The target is a Mop domain-containing protein from Actinomycetota, and the sequence here may be just one domain of it. The site is a patch of β-strands with exposed hydrophobic side chains, bordered by loops and a few polar and basic residues.

Target sequence: MDRRRKNSIQRTSGGHRIIKGADLAKFLTDSNNDPSITTHLSARNRFLGLVTKVKKDNVMAQIEIQAGGQRIVSLISSEAAEAMKLKPGVIAAAVIKSTNVVVELP

Starting minibinder, 87 residues: SAYLMSEIEVQIYINILSAIKSPKKLEKVKDFFRELLKKNGLKDKADALVNAAFPNGKVDAAGFREMAAQPVISDEDLASLADILAQ

Structure prediction before any mutation:
Amino acid sequence: MDRRRKNSIQRTSGGHRIIKGADLAKFLTDSNNDPSITTHLSARNRFLGLVTKVKKDNVMAQIEIQAGGQRIVSLISSEAAEAMKLKPGVIAAAVIKSTNVVVELP
Amino acid sequence: SAYLMSEIEVQIYINILSAIKSPKKLEKVKDFFRELLKKNGLKDKADALVNAAFPNGKVDAAGFREMAAQPVISDEDLASLADILAQ
Repeated sequence: MDRRRKNSIQRTSGGHRIIKGADLAKFLTDSNNDPSITTHLSARNRFLGLVTKVKKDNVMAQIEIQAGGQRIVSLISSEAAEAMKLKPGVIAAAVIKSTNVVVELP
Repeated sequence: SAYLMSEIEVQIYINILSAIKSPKKLEKVKDFFRELLKKNGLKDKADALVNAAFPNGKVDAAGFREMAAQPVISDEDLASLADILAQ
């Protein structure tokens, strides 16, 4: 697991200080997927949570992330899931481009 | 491999756990933390810490932070918690 101590993710396996006070603000910055960039506005469509399931075959992986009371599902390549070392228990963010968010009334 | 949870991780857990509506799932989460605390040599304090974190079937943020600061947690522990939350 690359979540060793609560420091910087840029320490390659994540490090453990990257998500503290100011580091969390930088991580929540959604500009260009660069975790070193930080603003208070970055988390508009970014949902930080816990990976609860990884279902994959040779080609695709279905990743389920629990963020607060919401279960978010992403479908990515198996190669990407492996490169990110996604497994149950990993802290991850679901990031959604604004153009992919559909608004529906109850 | 075992480590102390960061403040950010603890807040993520508080948000997830506070949204649990199933009493059965919440009891499984409480059992997980009791066992985690026992494994960390805190058997005598485990019930008190868990009760302070989950009063009346709800998450108390201050109590949870106090409880979560005590044990180290491993990848295997995290996977077990994730399995409970996935149910």

On the target, the strands supply L48, G49, L50, V51, T52, Q66, R71, G89 and I91, and the loops add G68, G69, K87 and P88. All structures and outcomes below come from computation, with no assay behind them.

The binder uses two helices. From helix 1, E9 rests on target I91, I12 covers L48, G49 and I91, Y13 meets L50, and I16 meets Q66. From helix 5, L78, A82 and A86 sit against target G89, P88 and T52 respectively, D75 forms a salt bridge with K87, and L85 makes a backbone hydrogen bond to R71. Binder K25, in helix 2, lies near that same positively charged arginine. Every substitution is made in the binder and judged against the current lead, initially the starting design.

Round 1 tries I16→V, and predicted binding drops. Valine still touches target Q66 from helix 1, but the pose shifts. It is one carbon shorter than isoleucine, so it probably fills this space less well.

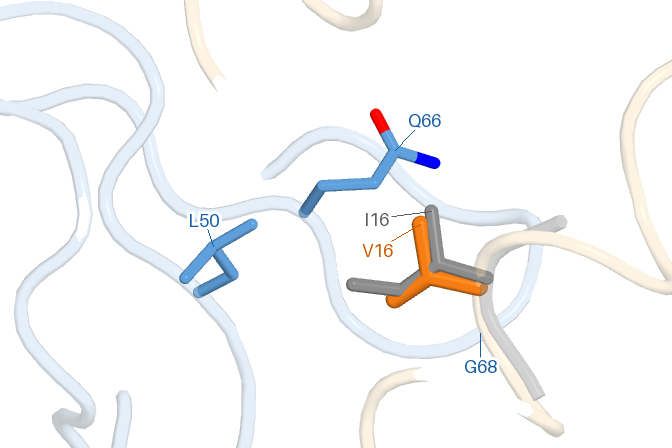
I16→V near target L50, Q66 and G68, with the old side chain gray, the new one orange and target residues blue. Here and below, any dashes link polar atoms that lie close in one sampled model; the text follows the consensus of the predictions, so the two can differ.

In round 2, the binder carrying Y13→W is computed to associate less favorably than the current lead. Both rings lie against target L50. The larger indole comes with a shifted pose and no new partner, which suggests that helix 1 has to move to accommodate it.

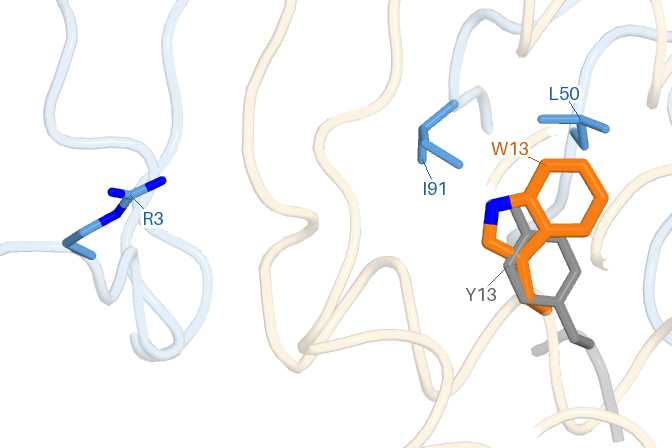
Y13→W with target R3, L50 and I91.

For round 3, the model estimates that S1→E leaves binding unchanged. Neither residue makes a lasting target contact from the N-terminal loop, so the added negative charge has no steady partner. Serine stays.

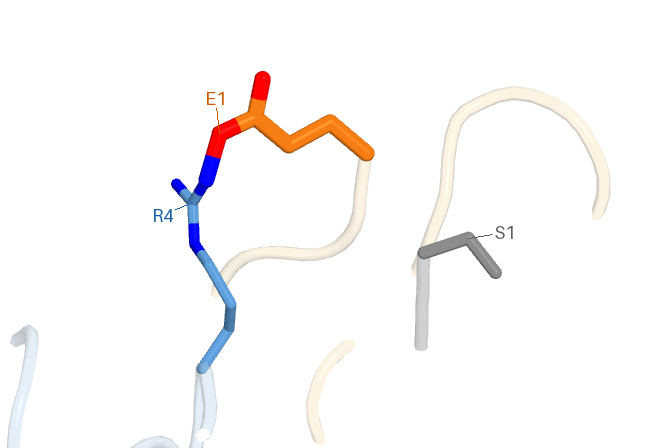
S1→E with target R4.

In round 4, A82→L is predicted to hinder binding. Alanine in helix 5 touches target P88, while leucine also reaches L50 and G89. As the pose shifts, binder I16 picks up target L50 and binder Q87 gains a backbone hydrogen bond to R71. However, binder D75 loses its salt bridge with K87, and A86 leaves target T52. The bulk seems to displace more useful contacts than it adds.

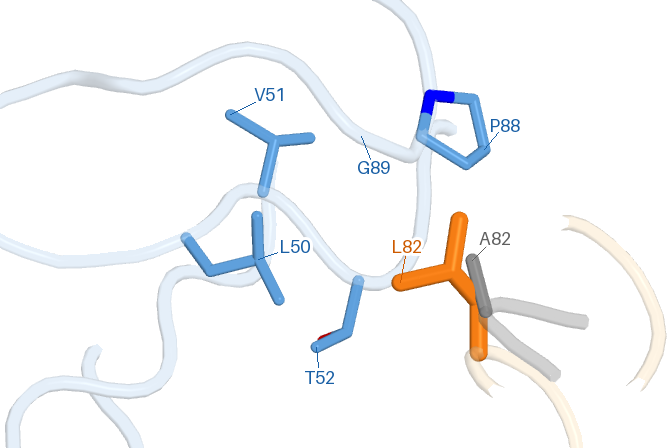
A82→L among target L50, V51, T52, P88 and G89.

In round 5, the modelled affinity of the A2→V variant comes out even with the current lead. The pose moves, but this loop position has no stable target contact with either side chain, and the substitution is not kept.

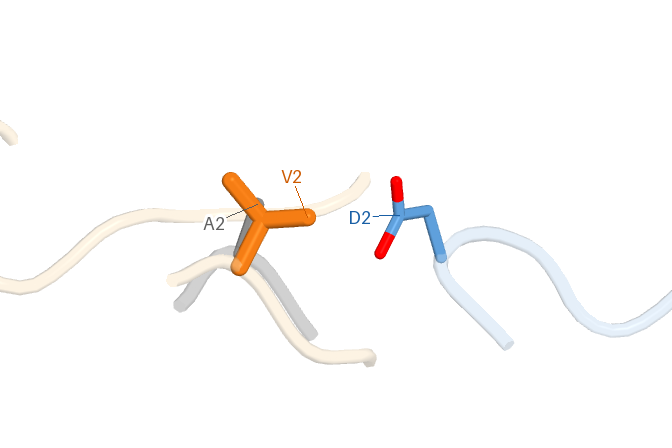
A2→V near target D2, with the old binder overlaid on the new pose.

Round 6 brings A86→Q, which is harmful to predicted binding. Alanine, near the end of helix 5, sits against target T52. Glutamine lies against K53 instead and makes a backbone hydrogen bond to R71. Such a bond apparently does not repay trading a snug methyl group for a long, flexible polar chain.

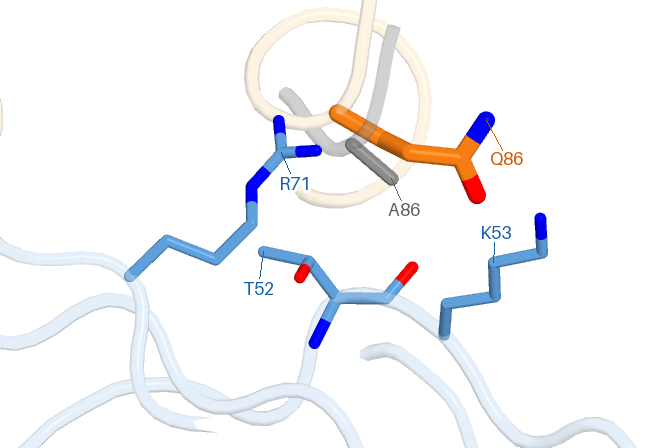
A86→Q with target T52, K53 and R71.

Round 7 tries S6→A, and binding holds steady in the model. Neither residue engages the target consistently from the loop before helix 1. The pose shifts, but the hydroxyl appears dispensable. The starting design remains the current lead.

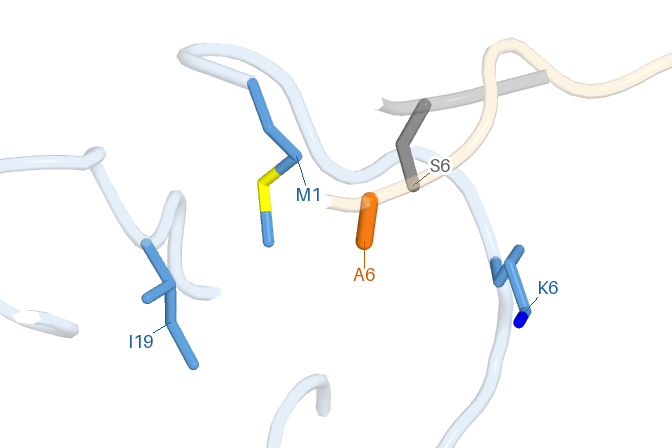
S6→A with target M1, K6 and I19.

In round 8, the predicted association of the binder carrying A19→N is on par with the current lead. Alanine in helix 1 only grazes target G68 and G69, whereas asparagine settles against them. The closer fit may be offset by the cost of taking water away from an amide. Alanine is retained.

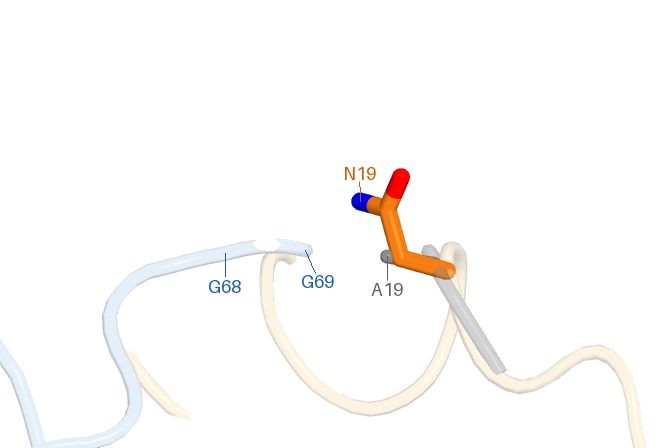
A19→N beside target G68 and G69.

For round 9, the model estimates that I16→K greatly diminishes binding. Isoleucine rests against target Q66, but with lysine the binder cannot be placed reliably, so there are no new contacts to interpret. A likely problem is putting a charge where a partly buried hydrocarbon used to sit.

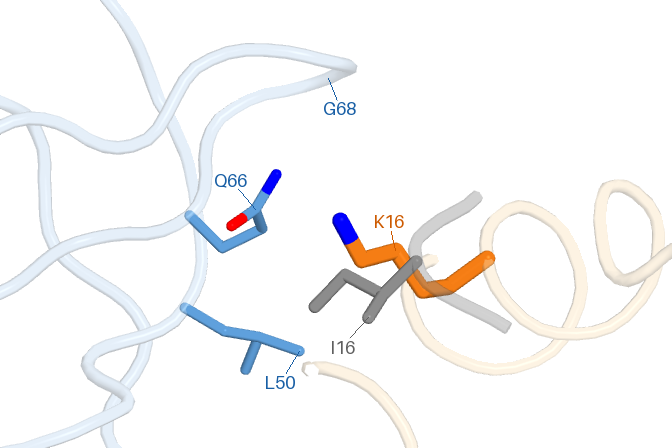
I16→K with target L50, Q66 and G68.

In round 10, I12→V is predicted to help binding. Valine keeps the contacts with target L48, G49 and I91, while the pose adjusts and binder I16 now reaches target L50. Glycine leaves the strand backbone exposed here, and a shorter hydrophobe may let helix 1 seat better over it. The same trimming hurts at position 16, so size has to be judged site by site. This variant becomes the current lead.

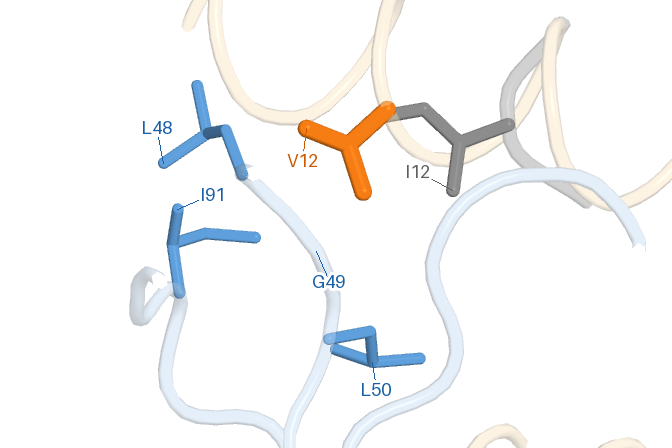
I12→V against target L48, G49, L50 and I91.

In round 11, the computed affinity of the S6→W variant comes out behind the current lead. Serine has no regular partner, while tryptophan brushes target I9, and binder L4 meets target L24 in a shifted pose. These contacts lie outside the main site and may draw the binder away from a better fit.

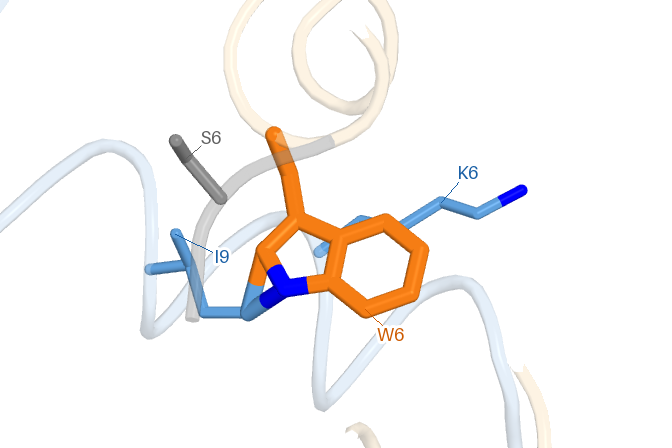
S6→W near target K6 and I9, with the old binder overlaid on the new pose.

Round 12 puts S6→H at the same position, and it is inconsequential for predicted binding. The pose moves, but histidine, like serine and alanine, finds no lasting target contact. The loop seems tolerant of small and medium side chains, and serine stays.

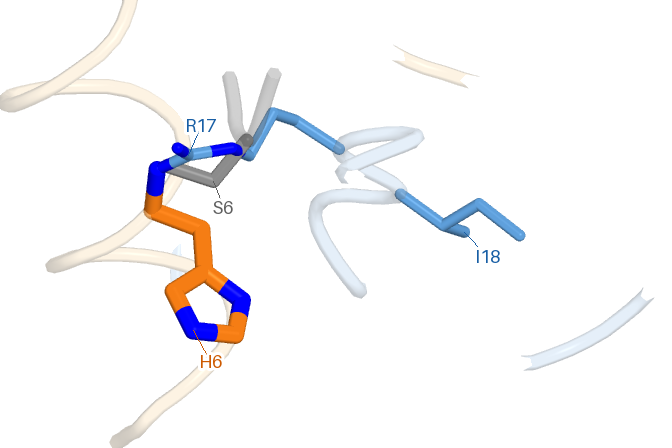
S6→H with target R17 and I18.

Round 13 tries I8→Y, and modelled binding drops. Isoleucine in helix 1 only skims target L48, while tyrosine presses against both L48 and I91. The pose shifts, binder E9 loses target I91, and I16 loses target L50. As at position 82, a larger residue appears to gain its contacts at the expense of others.

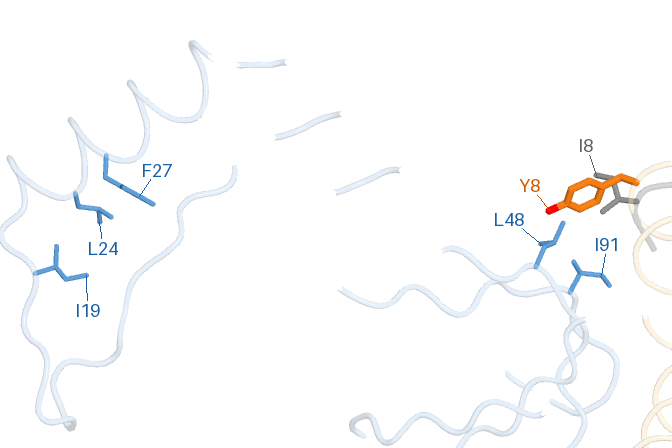
I8→Y among target I19, L24, F27, L48 and I91.

In round 14, the binder carrying G63→K is expected to associate about as well as the current lead. This helix 4 position is away from the target with either residue. The pose changes without any evident benefit, and glycine is kept.

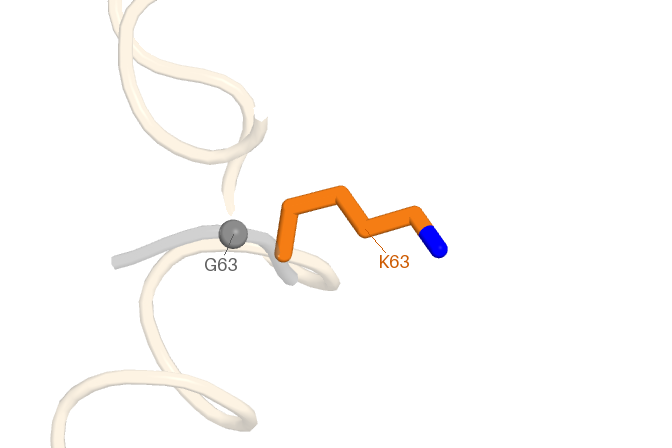
G63→K, with no target residue close enough to draw.

For round 15, the model estimates that I16→S sharply diminishes binding. Isoleucine now spans target L50 and Q66, while the serine variant yields no trustworthy pose. Serine is uncharged, so the charge on lysine cannot be the only way to upset this position. Loss of a well-fitted nonpolar surface could account for valine, lysine and serine alike.

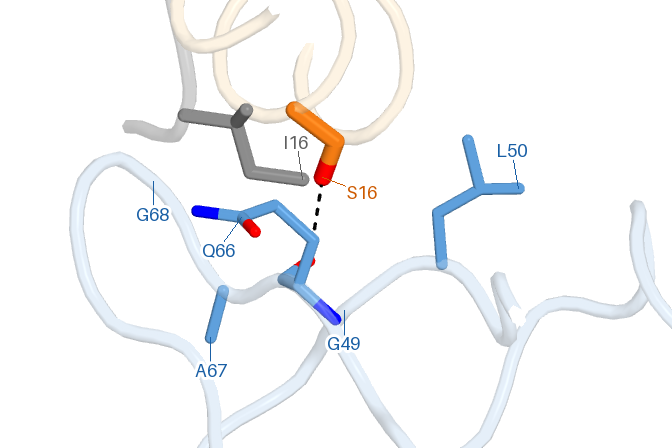
I16→S with target G49, L50, Q66, A67 and G68.

In round 16, Y3→S helps binding, according to the prediction. Neither residue holds a target contact from the N-terminal loop, so local contacts do not explain the gain. The pose does shift, and binder K25 is no longer close to target R71, which may relieve some charge repulsion. The current lead now carries Y3→S/I12→V.

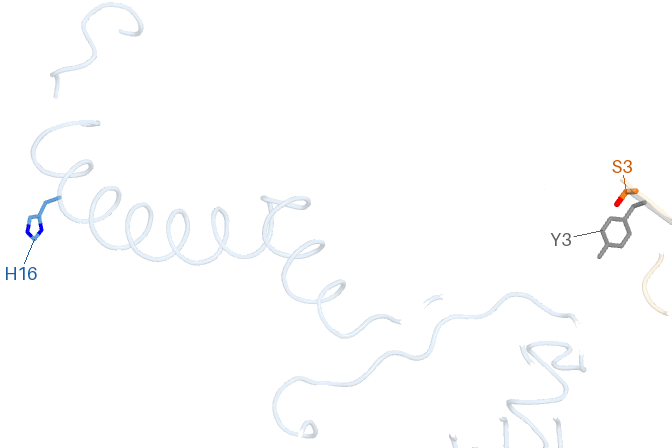
Y3→S with target H16.

In round 17, the predicted affinity of the N15→Y variant comes out behind the current lead. Asparagine in helix 1 makes only glancing contact with target G68, while tyrosine lies against A67 and G68. Binder L85 regains a backbone hydrogen bond to target R71 that the current lead lacks, but K25 also returns to that arginine. Renewed repulsion, or a ring too bulky for this edge of the site, may outweigh the gains.

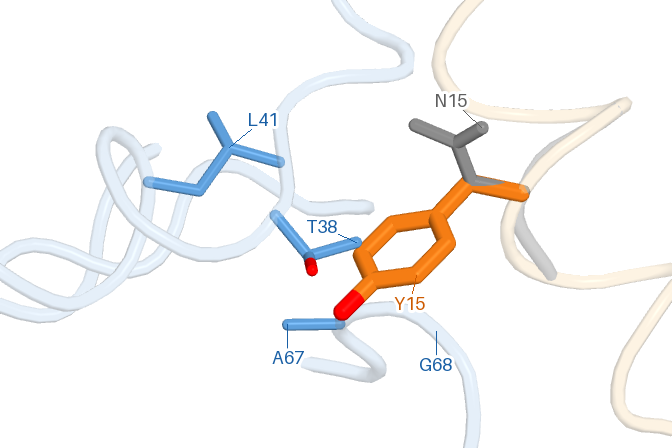
N15→Y near target T38, L41, A67 and G68, with the old binder overlaid on the new pose.

Round 18 brings L78→R, which is beneficial for computed binding. In the current lead this helix 5 leucine only brushes target G89, and arginine does the same, but binder A82 gains contact with target L50. A charged side chain may suit this lightly buried position and let the helix settle, although arginine forms no salt bridge with the target. The substitution joins the current lead.

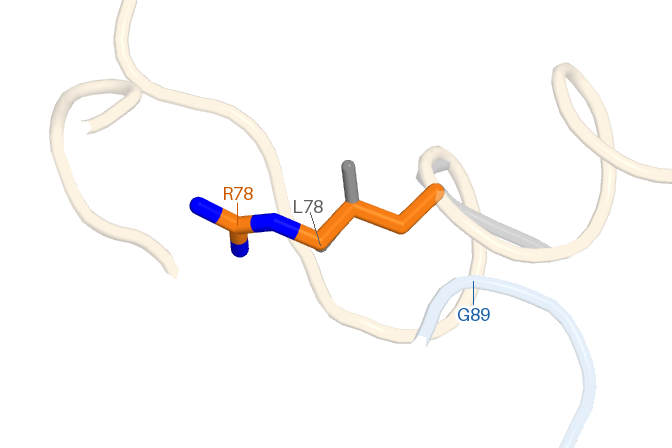
L78→R beside target G89.

Round 19 tries I16→M, and predicted binding drops steeply. Methionine touches target L50 and Q66 just as isoleucine does, so the contacts alone do not explain the loss. Shape may matter as much as hydrophobicity, since methionine is flexible and unbranched. Valine, the least damaging replacement here, shares isoleucine's β-branch.

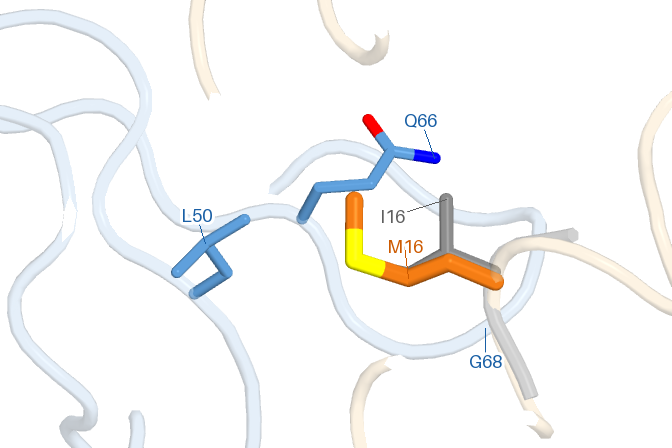
I16→M with target L50, Q66 and G68.

The best design of the series carries Y3→S/I12→V/L78→R. Its predicted binding is far better than that of the starting design, and its interface is modelled with confidence.

Final sequence: SASLMSEIEVQVYINILSAIKSPKKLEKVKDFFRELLKKNGLKDKADALVNAAFPNGKVDAAGFREMAAQPVISDEDRASLADILAQ

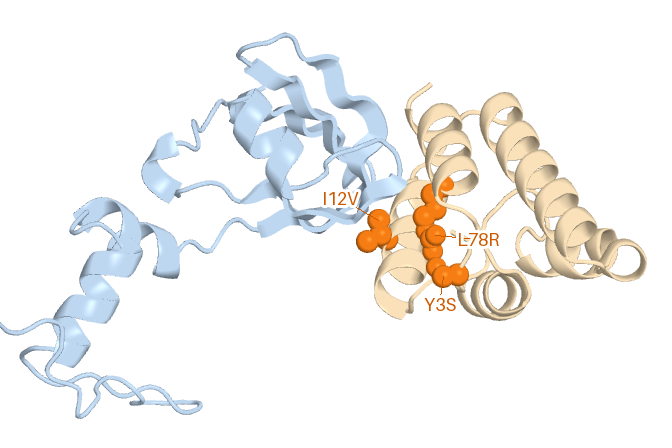
The whole final complex, with the target pale blue, the binder pale orange and the side chains that differ from the start as orange spheres.

For this target, the predictions favor compact hydrophobes on helix 1 laid across the strands. Binder I8 meets target L48, E9 meets I91, V12 covers L48, G49, L50 and I91, Y13 rests on L50, and I16 bridges L50 and Q66. Position 16 is the most demanding of those tested, with isoleucine preferred over shorter, polar, charged and unbranched alternatives. Position 12 does better with valine than isoleucine, and position 13 with tyrosine than tryptophan.

On helix 5, the predictions favor small residues facing the target. Binder A79 lies against target P88, A82 against L50 and P88, and A86 against T52, with a backbone hydrogen bond to R71. Acidic D75 pairs with target K87, and arginine is preferred to leucine at the lightly contacting position 78. Binder E9, D75 and A79 are never varied, so their roles rest on the modelled structure alone.

Away from the main contacts, serine is favored over tyrosine at binder position 3, while the substitutions at 1, 2, 19 and 63 make little difference. The predictions argue against large aromatics at 6, 8 and 15, longer side chains at 82 and 86, and, more tentatively, a positive charge next to target R71. Bigger side chains repeatedly touch more of this target while lowering predicted binding, so judge each by how both helices sit afterward.